User: What surface does this 73-residue minibinder cover on UPF0310 protein KC708_14295, from an Anaerolineae bacterium?

Target: MSRYWIGIASSNHVAIGVEGGFCQLGHGKHTPVMRLKPDDWLIYYAPRTQLKGGDKVQSFVAIGQILEGEPYQHAQTEQFTPWRRDVNYLDAETAPIRPLLHILNCIHDPQHWGMQFRRSLFEIDQHDFEIIADAMNVSEAVEPQAG

Starting binder: MRRRMSLEELAERWKSELERAGNAREFIRREVKRMRESKEDDPAYDAFEDILEEYGVDFFELIEVIDEVYDEQ

Predicted structure:
Amino acid sequence: MSRYWIGIASSNHVAIGVEGGFCQLGHGKHTPVMRLKPDDWLIYYAPRTQLKGGDKVQSFVAIGQILEGEPYQHAQTEQFTPWRRDVNYLDAETAPIRPLLHILNCIHDPQHWGMQFRRSLFEIDQHDFEIIADAMNVSEAVEPQAG
Amino acid sequence: MRRRMSLEELAERWKSELERAGNAREFIRREVKRMRESKEDDPAYDAFEDILEEYGVDFFELIEVIDEVYDEQ
Repeated sequence: MSRYWIGIASSNHVAIGVEGGFCQLGHGKHTPVMRLKPDDWLIYYAPRTQLKGGDKVQSFVAIGQILEGEPYQHAQTEQFTPWRRDVNYLDAETAPIRPLLHILNCIHDPQHWGMQFRRSLFEIDQHDFEIIADAMNVSEAVEPQAG
Repeated sequence: MRRRMSLEELAERWKSELERAGNAREFIRREVKRMRESKEDDPAYDAFEDILEEYGVDFFELIEVIDEVYDEQ
């Protein structure tokens, strides 16, 4: 049974992953990527365009399904070899989080939600996944298939 | 009655505690729990990140501590 996840990264970083068909989490750490399994769904939330000094984004910016294969390392530079998984990203619209704050189960207090969205990766329920996918205008693309 | 500290007051406290801490990660964990209990918002987390960077602490160490605090719940 597929699980649903929110991952957090800057929108500039997510865009690189979308172009390359991969995800990286926790600044290239192994552990968060190991939690994802083939057929799981990943939604990226971006607080800002870049981690430090960027403009506010505060939106869900990408959604895709984890592809077959194992996590692997990639040498981005001589000093940075992040862990990755391959992802089939959908052609989705961005969706601001603020209209959703009162209806997402993963948000316990709409006035104090920012700490939750500073984690690297967390699991969400199907209710939240469907709400976000609908806000991103991809609800038909994410419906389950029997086989 | 408890009063919410201003960001300036928090910054002074954070610097003092970091200078006295033998283990920055233990301090970060305690402060993340306090910030969660006090319902601090995004500006407070931004200021905390800035102070941690000033003291040479990696941004991603804060992320790992936040993950750990949530996983304990």

Reply: It covers a largely positive surface, including the target's Lys29, Lys52, Arg118 and Arg119, along with nonpolar Leu51 and Met115. Binder helices 2, 3 and 4 and a loop make the contacts. All structures and binding outcomes here are computed predictions, not measurements.

User: Each round starts from the parent sequence, the best design so far. If we make p.Tyr45Ile, do we lose affinity?

Reply: No, we gain predicted affinity, and the change is kept. On helix 3, isoleucine lies against the target's Met115 and Arg118, as tyrosine does. Binder Met35 now reaches Met115 too, so the smaller side chain may allow a closer fit.

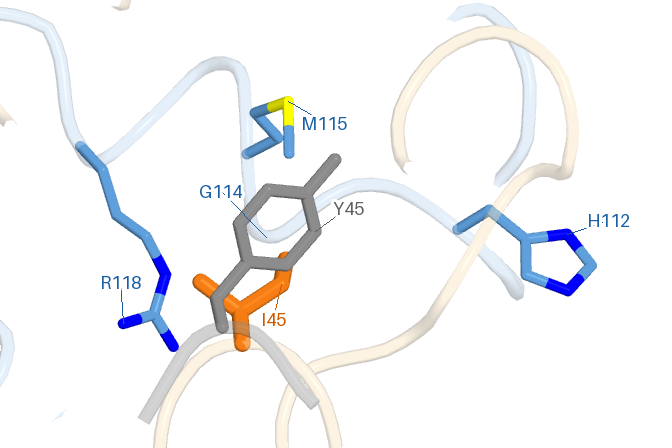
Here p.Tyr45Ile appears near target Met115 and Arg118, with the old side chain gray, the new orange and target residues blue. Only one of the repeated predictions is pictured each time, with dashes for its possible hydrogen bonds; a bond that most other predictions lack is treated as absent in the text.

User: What does p.Ile63Thr do to the strength of the complex?

Reply: It is predicted to strengthen it, and carries forward. Either side chain on helix 4 touches target Ser120, while binder Asp67 and Asp71 lose salt bridges to target Arg119. Threonine may suit these polar surroundings, but the contacts don't explain the gain.

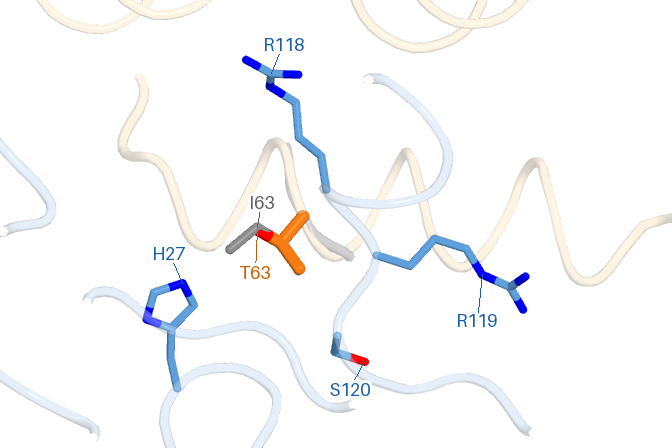
The change p.Ile63Thr, near target His27 and Ser120.

User: Does p.Glu40Met + p.Asp42Gly + p.Asp46Leu reduce affinity?

Reply: Yes, predicted affinity drops sharply. Loop position 40 only grazes the target either way, but replacing both helix 3 aspartates removes their salt bridges to target Lys56 and Arg118, plus Asp42's hydrogen bond to target Gln58. Lost charge pairing is a likely cause.

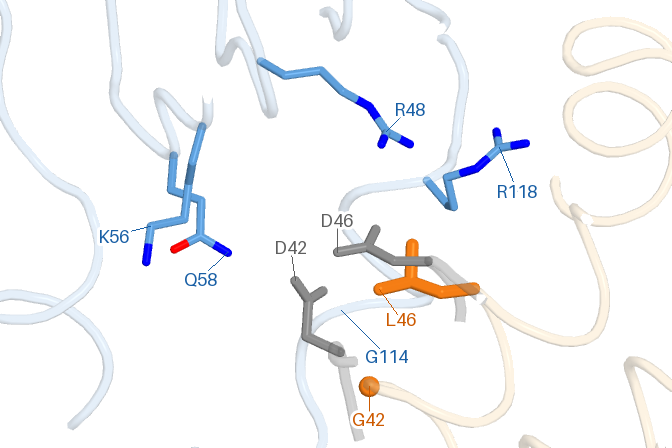
The changes p.Asp42Gly + p.Asp46Leu, near target Lys56, Gln58 and Arg118.

User: Does p.Glu40Trp + p.Phe59Val + p.Asp67Tyr make this a weaker binder?

Reply: Yes, far weaker in the prediction. In the parent sequence, Glu40 brushes target His112, Phe59 rests on target Leu51, and Asp67 hydrogen-bonds to target Ser120. The variant cannot be placed reliably, so its contacts are unknown and no single change takes the blame.

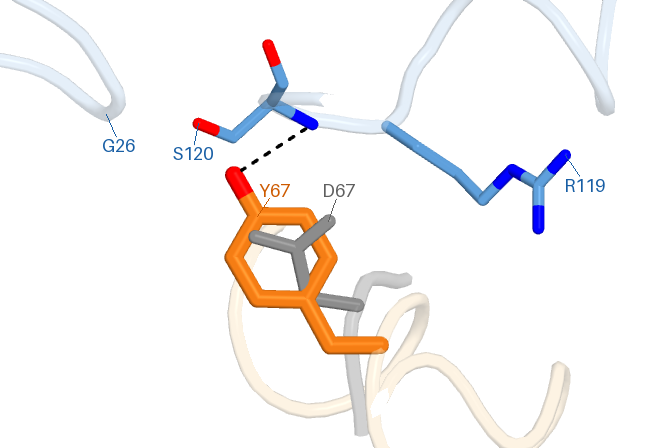
The change p.Asp67Tyr, near target Arg119 and Ser120.

User: Is p.Asp46Arg + p.Glu49Gln + p.Asp67Glu a gain or a loss for binding?

Reply: A large predicted loss. Binder Arg46 puts positive charge beside target Arg48, Lys56 and Arg118, probably turning attraction into repulsion. Binder Gln49 also gives up a salt bridge to Arg118, while Glu67 preserves the hydrogen bonds to target Ser120.

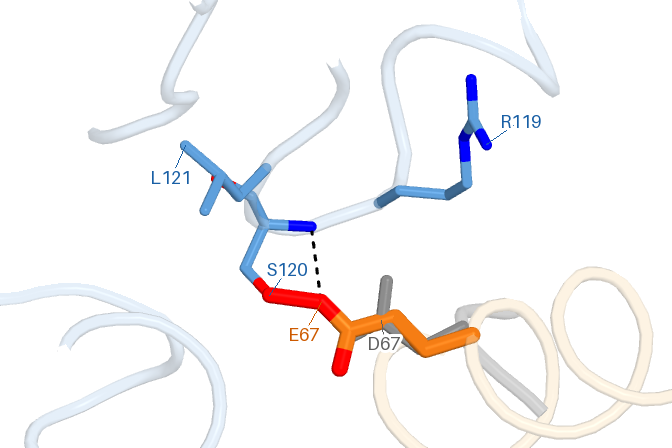
The change p.Asp67Glu, near target Arg119 and Ser120.

User: Suppose p.Glu49Gln + p.Glu53Val + p.Phe60Gly were present. Would this be a poorer binder?

Reply: No, it is predicted to be much better, and becomes the parent sequence. On helix 3, Gln49 trades the salt bridge with target Arg118 for a hydrogen bond to the backbone of target Leu51. Val53 still touches target Lys52, without the charge pairing. On helix 4, Gly60 only skims target His27, where phenylalanine had nestled.

Meanwhile, binder Asp46 gains contact with target Arg48, and binder Asp50 with target Lys52 and Gly53. Helix 3 may sit better along this target loop, though the three changes share the credit.

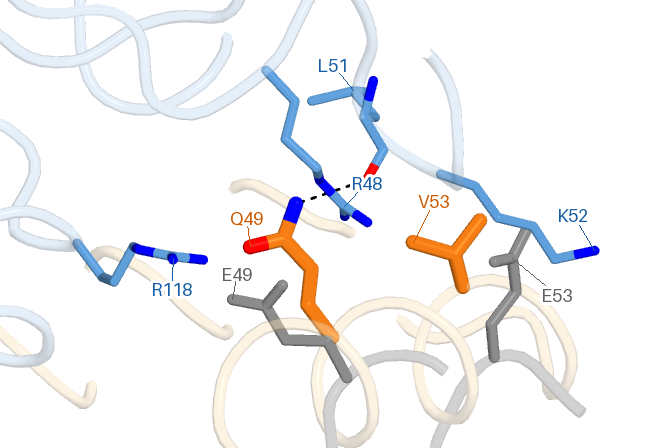
The changes p.Glu49Gln + p.Glu53Val, near target Leu51, Lys52 and Arg118.

User: If we make p.Arg36Leu + p.Phe59Leu, do we lose affinity?

Reply: No, modelled affinity rises, and both are kept. On helix 2, Arg36 has no stable contact in the parent sequence, whereas leucine meets target Met115, a natural nonpolar partner. Leu59 retains phenylalanine's contacts with target His27 and Leu51, and binder Thr63 gains a hydrogen bond to His27. Either change could be responsible.

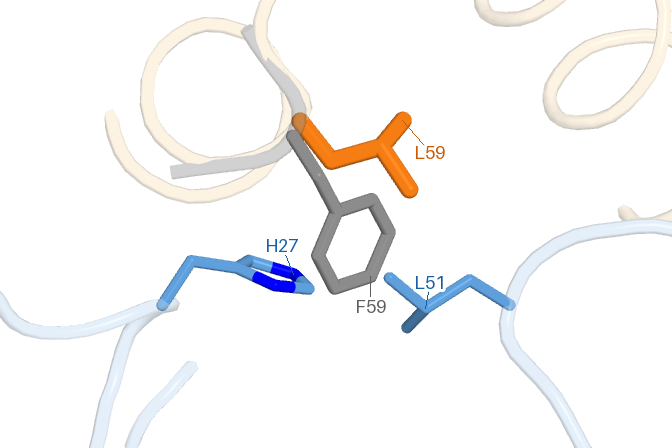
The change p.Phe59Leu, near target His27 and Leu51.

User: What does p.Ser6Thr + p.Asp46Ser + p.Gln49Asp do to the complex?

Reply: It weakens it greatly in the prediction. Position 6 stays off the interface. Ser46 offers a hydrogen bond to target Arg118 in place of salt bridges to target Arg48 and Arg118. Asp49 leaves target Leu51 for Arg118, and binder Asp50 loses target Lys52 and Gly53, suggesting a looser hold on that loop.

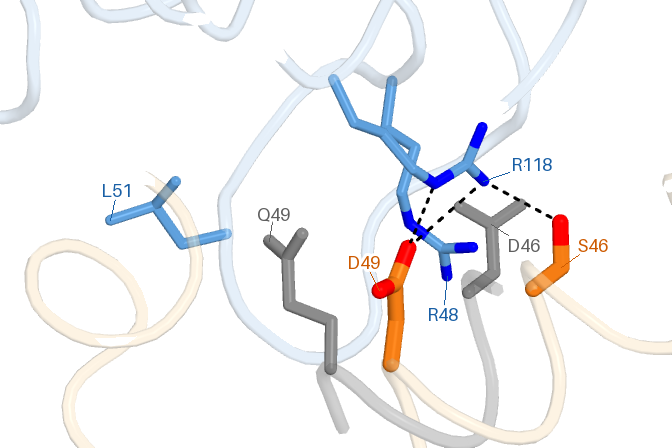
The changes p.Asp46Ser + p.Gln49Asp, near target Arg48, Leu51 and Arg118.

User: Does p.Lys39Ser + p.Asp42Glu + p.Asp50Glu reduce affinity?

Reply: Yes, computed affinity falls steeply. In the binder's loop, Ser39 loses lysine's salt bridge to target Asp109. Glu42 keeps target Arg118 but loses Gln58, and Glu50 hardly reaches target Arg48 and Gly53. Both acids retain their charge, so length may matter, although the missing lysine could contribute too.

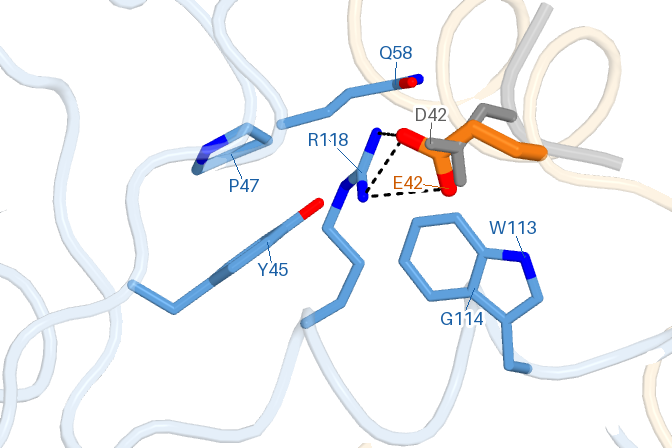
The change p.Asp42Glu, near target Gln58 and Arg118.

User: Does p.Glu40Leu make this a weaker binder?

Reply: Yes, it is predicted to be weaker. Neither loop residue holds a lasting contact with the target, and binder Val32 and Thr63 even gain packing, so the contacts don't explain it. Negative charge may help near this positive surface.

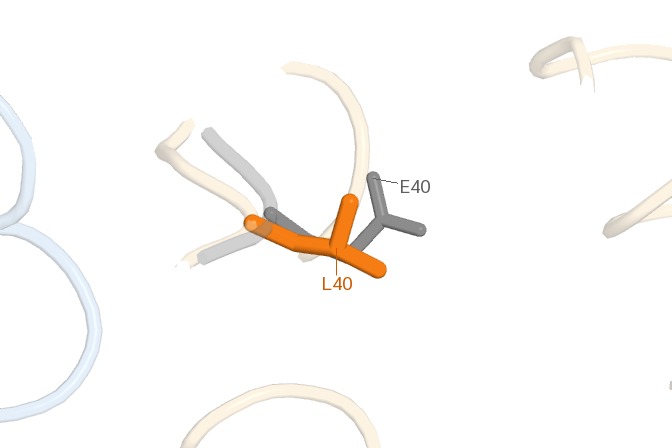
The change p.Glu40Leu, with no target residue close enough to draw.

User: Is p.Arg3Ser a gain or a loss?

Reply: Seemingly neither: predicted binding is about the same, and the parent sequence stays. Neither side chain at this loop position engages the target.

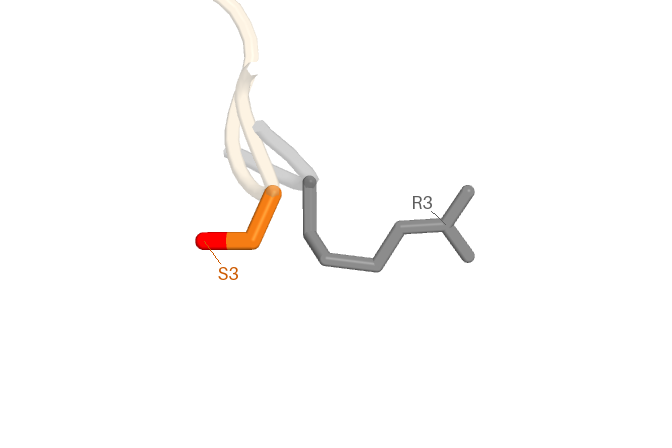
The change p.Arg3Ser, with no target residue close enough to draw.

User: Suppose p.Asp42Glu + p.Ile45Phe were present. Would binding be poorer?

Reply: Yes, far poorer as modelled. Glu42 keeps its salt bridge to target Arg118 but hydrogen-bonds to the backbone of target Gly114 instead of to Gln58. Phe45 lacks isoleucine's contact with Gly114, and binder Met35 and Ile66 come off target Met115. The two larger side chains may crowd this patch.

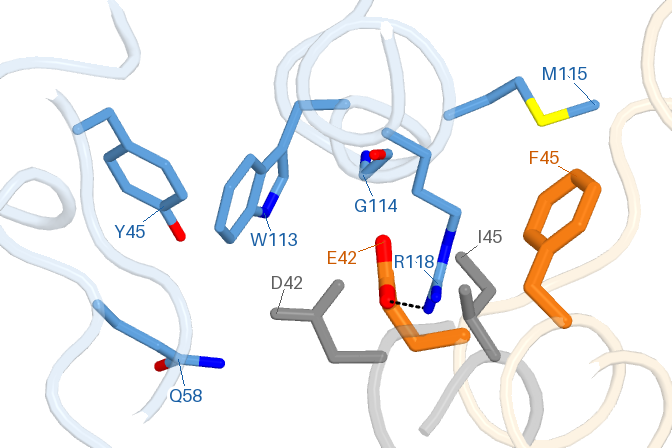
The changes p.Asp42Glu + p.Ile45Phe, near target Gly114, Met115 and Arg118.

User: If we make p.Leu36Val + p.Tyr70Asp, do we lose affinity?

Reply: Yes, predicted affinity falls greatly, and no dependable bound arrangement emerges. In the parent sequence, both residues touch target Met115. Tyr70, on helix 4, also lies against target Gln116 and Arg119 and hydrogen-bonds to the Gln116 backbone. Shrinking both and adding charge plausibly strips away the methionine's nonpolar cover.

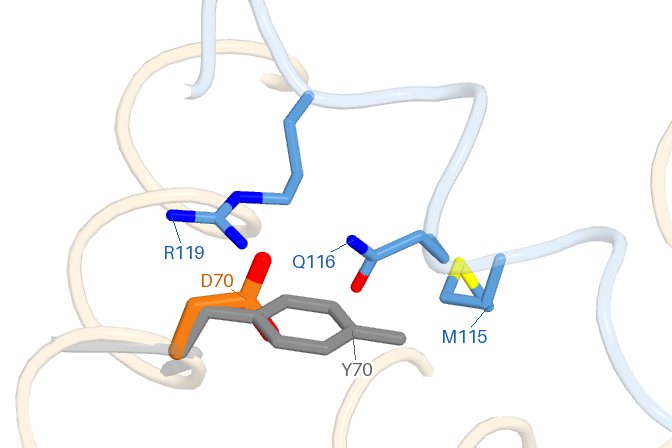
The change p.Tyr70Asp, laid onto the parent sequence's pose near target Met115, Gln116 and Arg119.

User: What does p.Gln49Asp alone do to the complex?

Reply: It is predicted to weaken it greatly. Aspartate swaps the backbone hydrogen bond with target Leu51 for a salt bridge to target Arg118, while binder Asp46 and Asp50 lose contacts with the loop carrying target Arg48 and Lys52. Glutamine can donate a hydrogen bond, which neither charged aspartate nor the original glutamate can, and that may matter more here than another salt bridge.

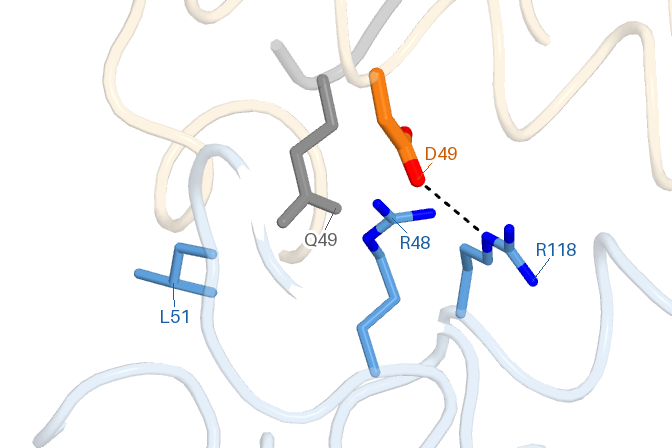
The change p.Gln49Asp, near target Arg48, Leu51 and Arg118.

User: Does p.Asp41Thr + p.Ile51Val reduce affinity?

Reply: Yes, expected affinity decreases sharply. Neither binder position, 41 in the loop or 51 in helix 3, steadily touches the target before or after. Yet binder Asp46 loses packing against target Arg48, and Asp50 loses target Lys52 and Gly53. An indirect shift of helix 3 is possible, but the cause is unclear.

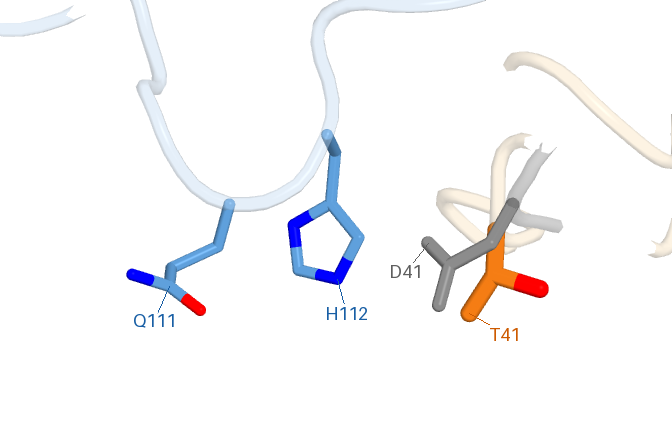
The change p.Asp41Thr, near target Gln111 and His112.

User: Does p.Lys39Arg + p.Glu64Asp + p.Ile66Val make this a weaker binder?

Reply: Yes, weaker by prediction. Arg39 keeps the salt bridge to target Asp109 and adds hydrogen bonds to target His112. On helix 4, Asp64 turns a touch on target Lys29 into a salt bridge, and Val66 retains isoleucine's partners, target Met115, Arg118 and Arg119. These contacts don't account for the loss, though valine may fill the space less well.

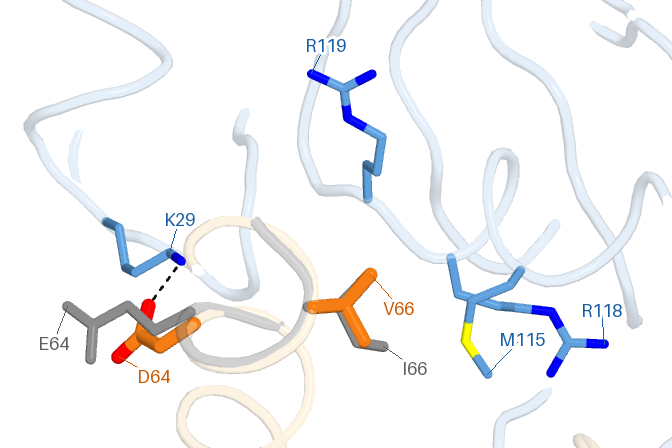
The changes p.Glu64Asp + p.Ile66Val, near target Lys29, Met115, Arg118 and Arg119.

User: Which design comes out best?

Reply: The one from round seven, predicted to bind far better than the start, with a confidently modelled interface. It carries p.Arg36Leu + p.Tyr45Ile + p.Glu49Gln + p.Glu53Val + p.Phe59Leu + p.Phe60Gly + p.Ile63Thr.

Final binder: MRRRMSLEELAERWKSELERAGNAREFIRREVKRMLESKEDDPAIDAFQDILVEYGVDLGELTEVIDEVYDEQ

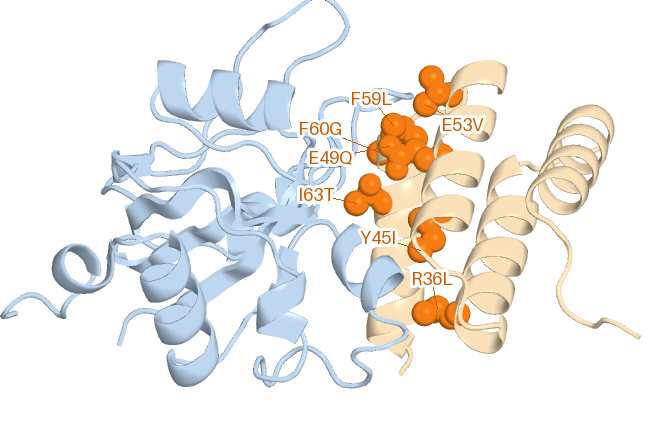
The final complex, with the target pale blue, the binder pale orange and side chains that differ from the start as orange spheres.

User: What does this target want from a binder?

Reply: The predictions favor nonpolar cover for target Met115, supplied by binder Met35, Leu36, Ile45, Ile66 and Tyr70. They favor short acids at binder positions 42, 46 and 50, facing target Arg118 and Arg48, but neutral glutamine at 49 to bond with the target's Leu51 backbone. Around these, binder Lys39 pairs with target Asp109, Leu59 rests on target Leu51, and small, polar Thr63 and Asp67 hydrogen-bond to target His27 and Ser120, respectively.

The predictions disfavor aspartate at binder position 49 and leucine at 40. Combined changes also argue, less directly, against removing or lengthening the helix 3 aspartates, positive charge at 46, an aromatic ring at 45 and losing Tyr70. An added salt bridge is no guarantee of better predicted binding, even on this positive surface.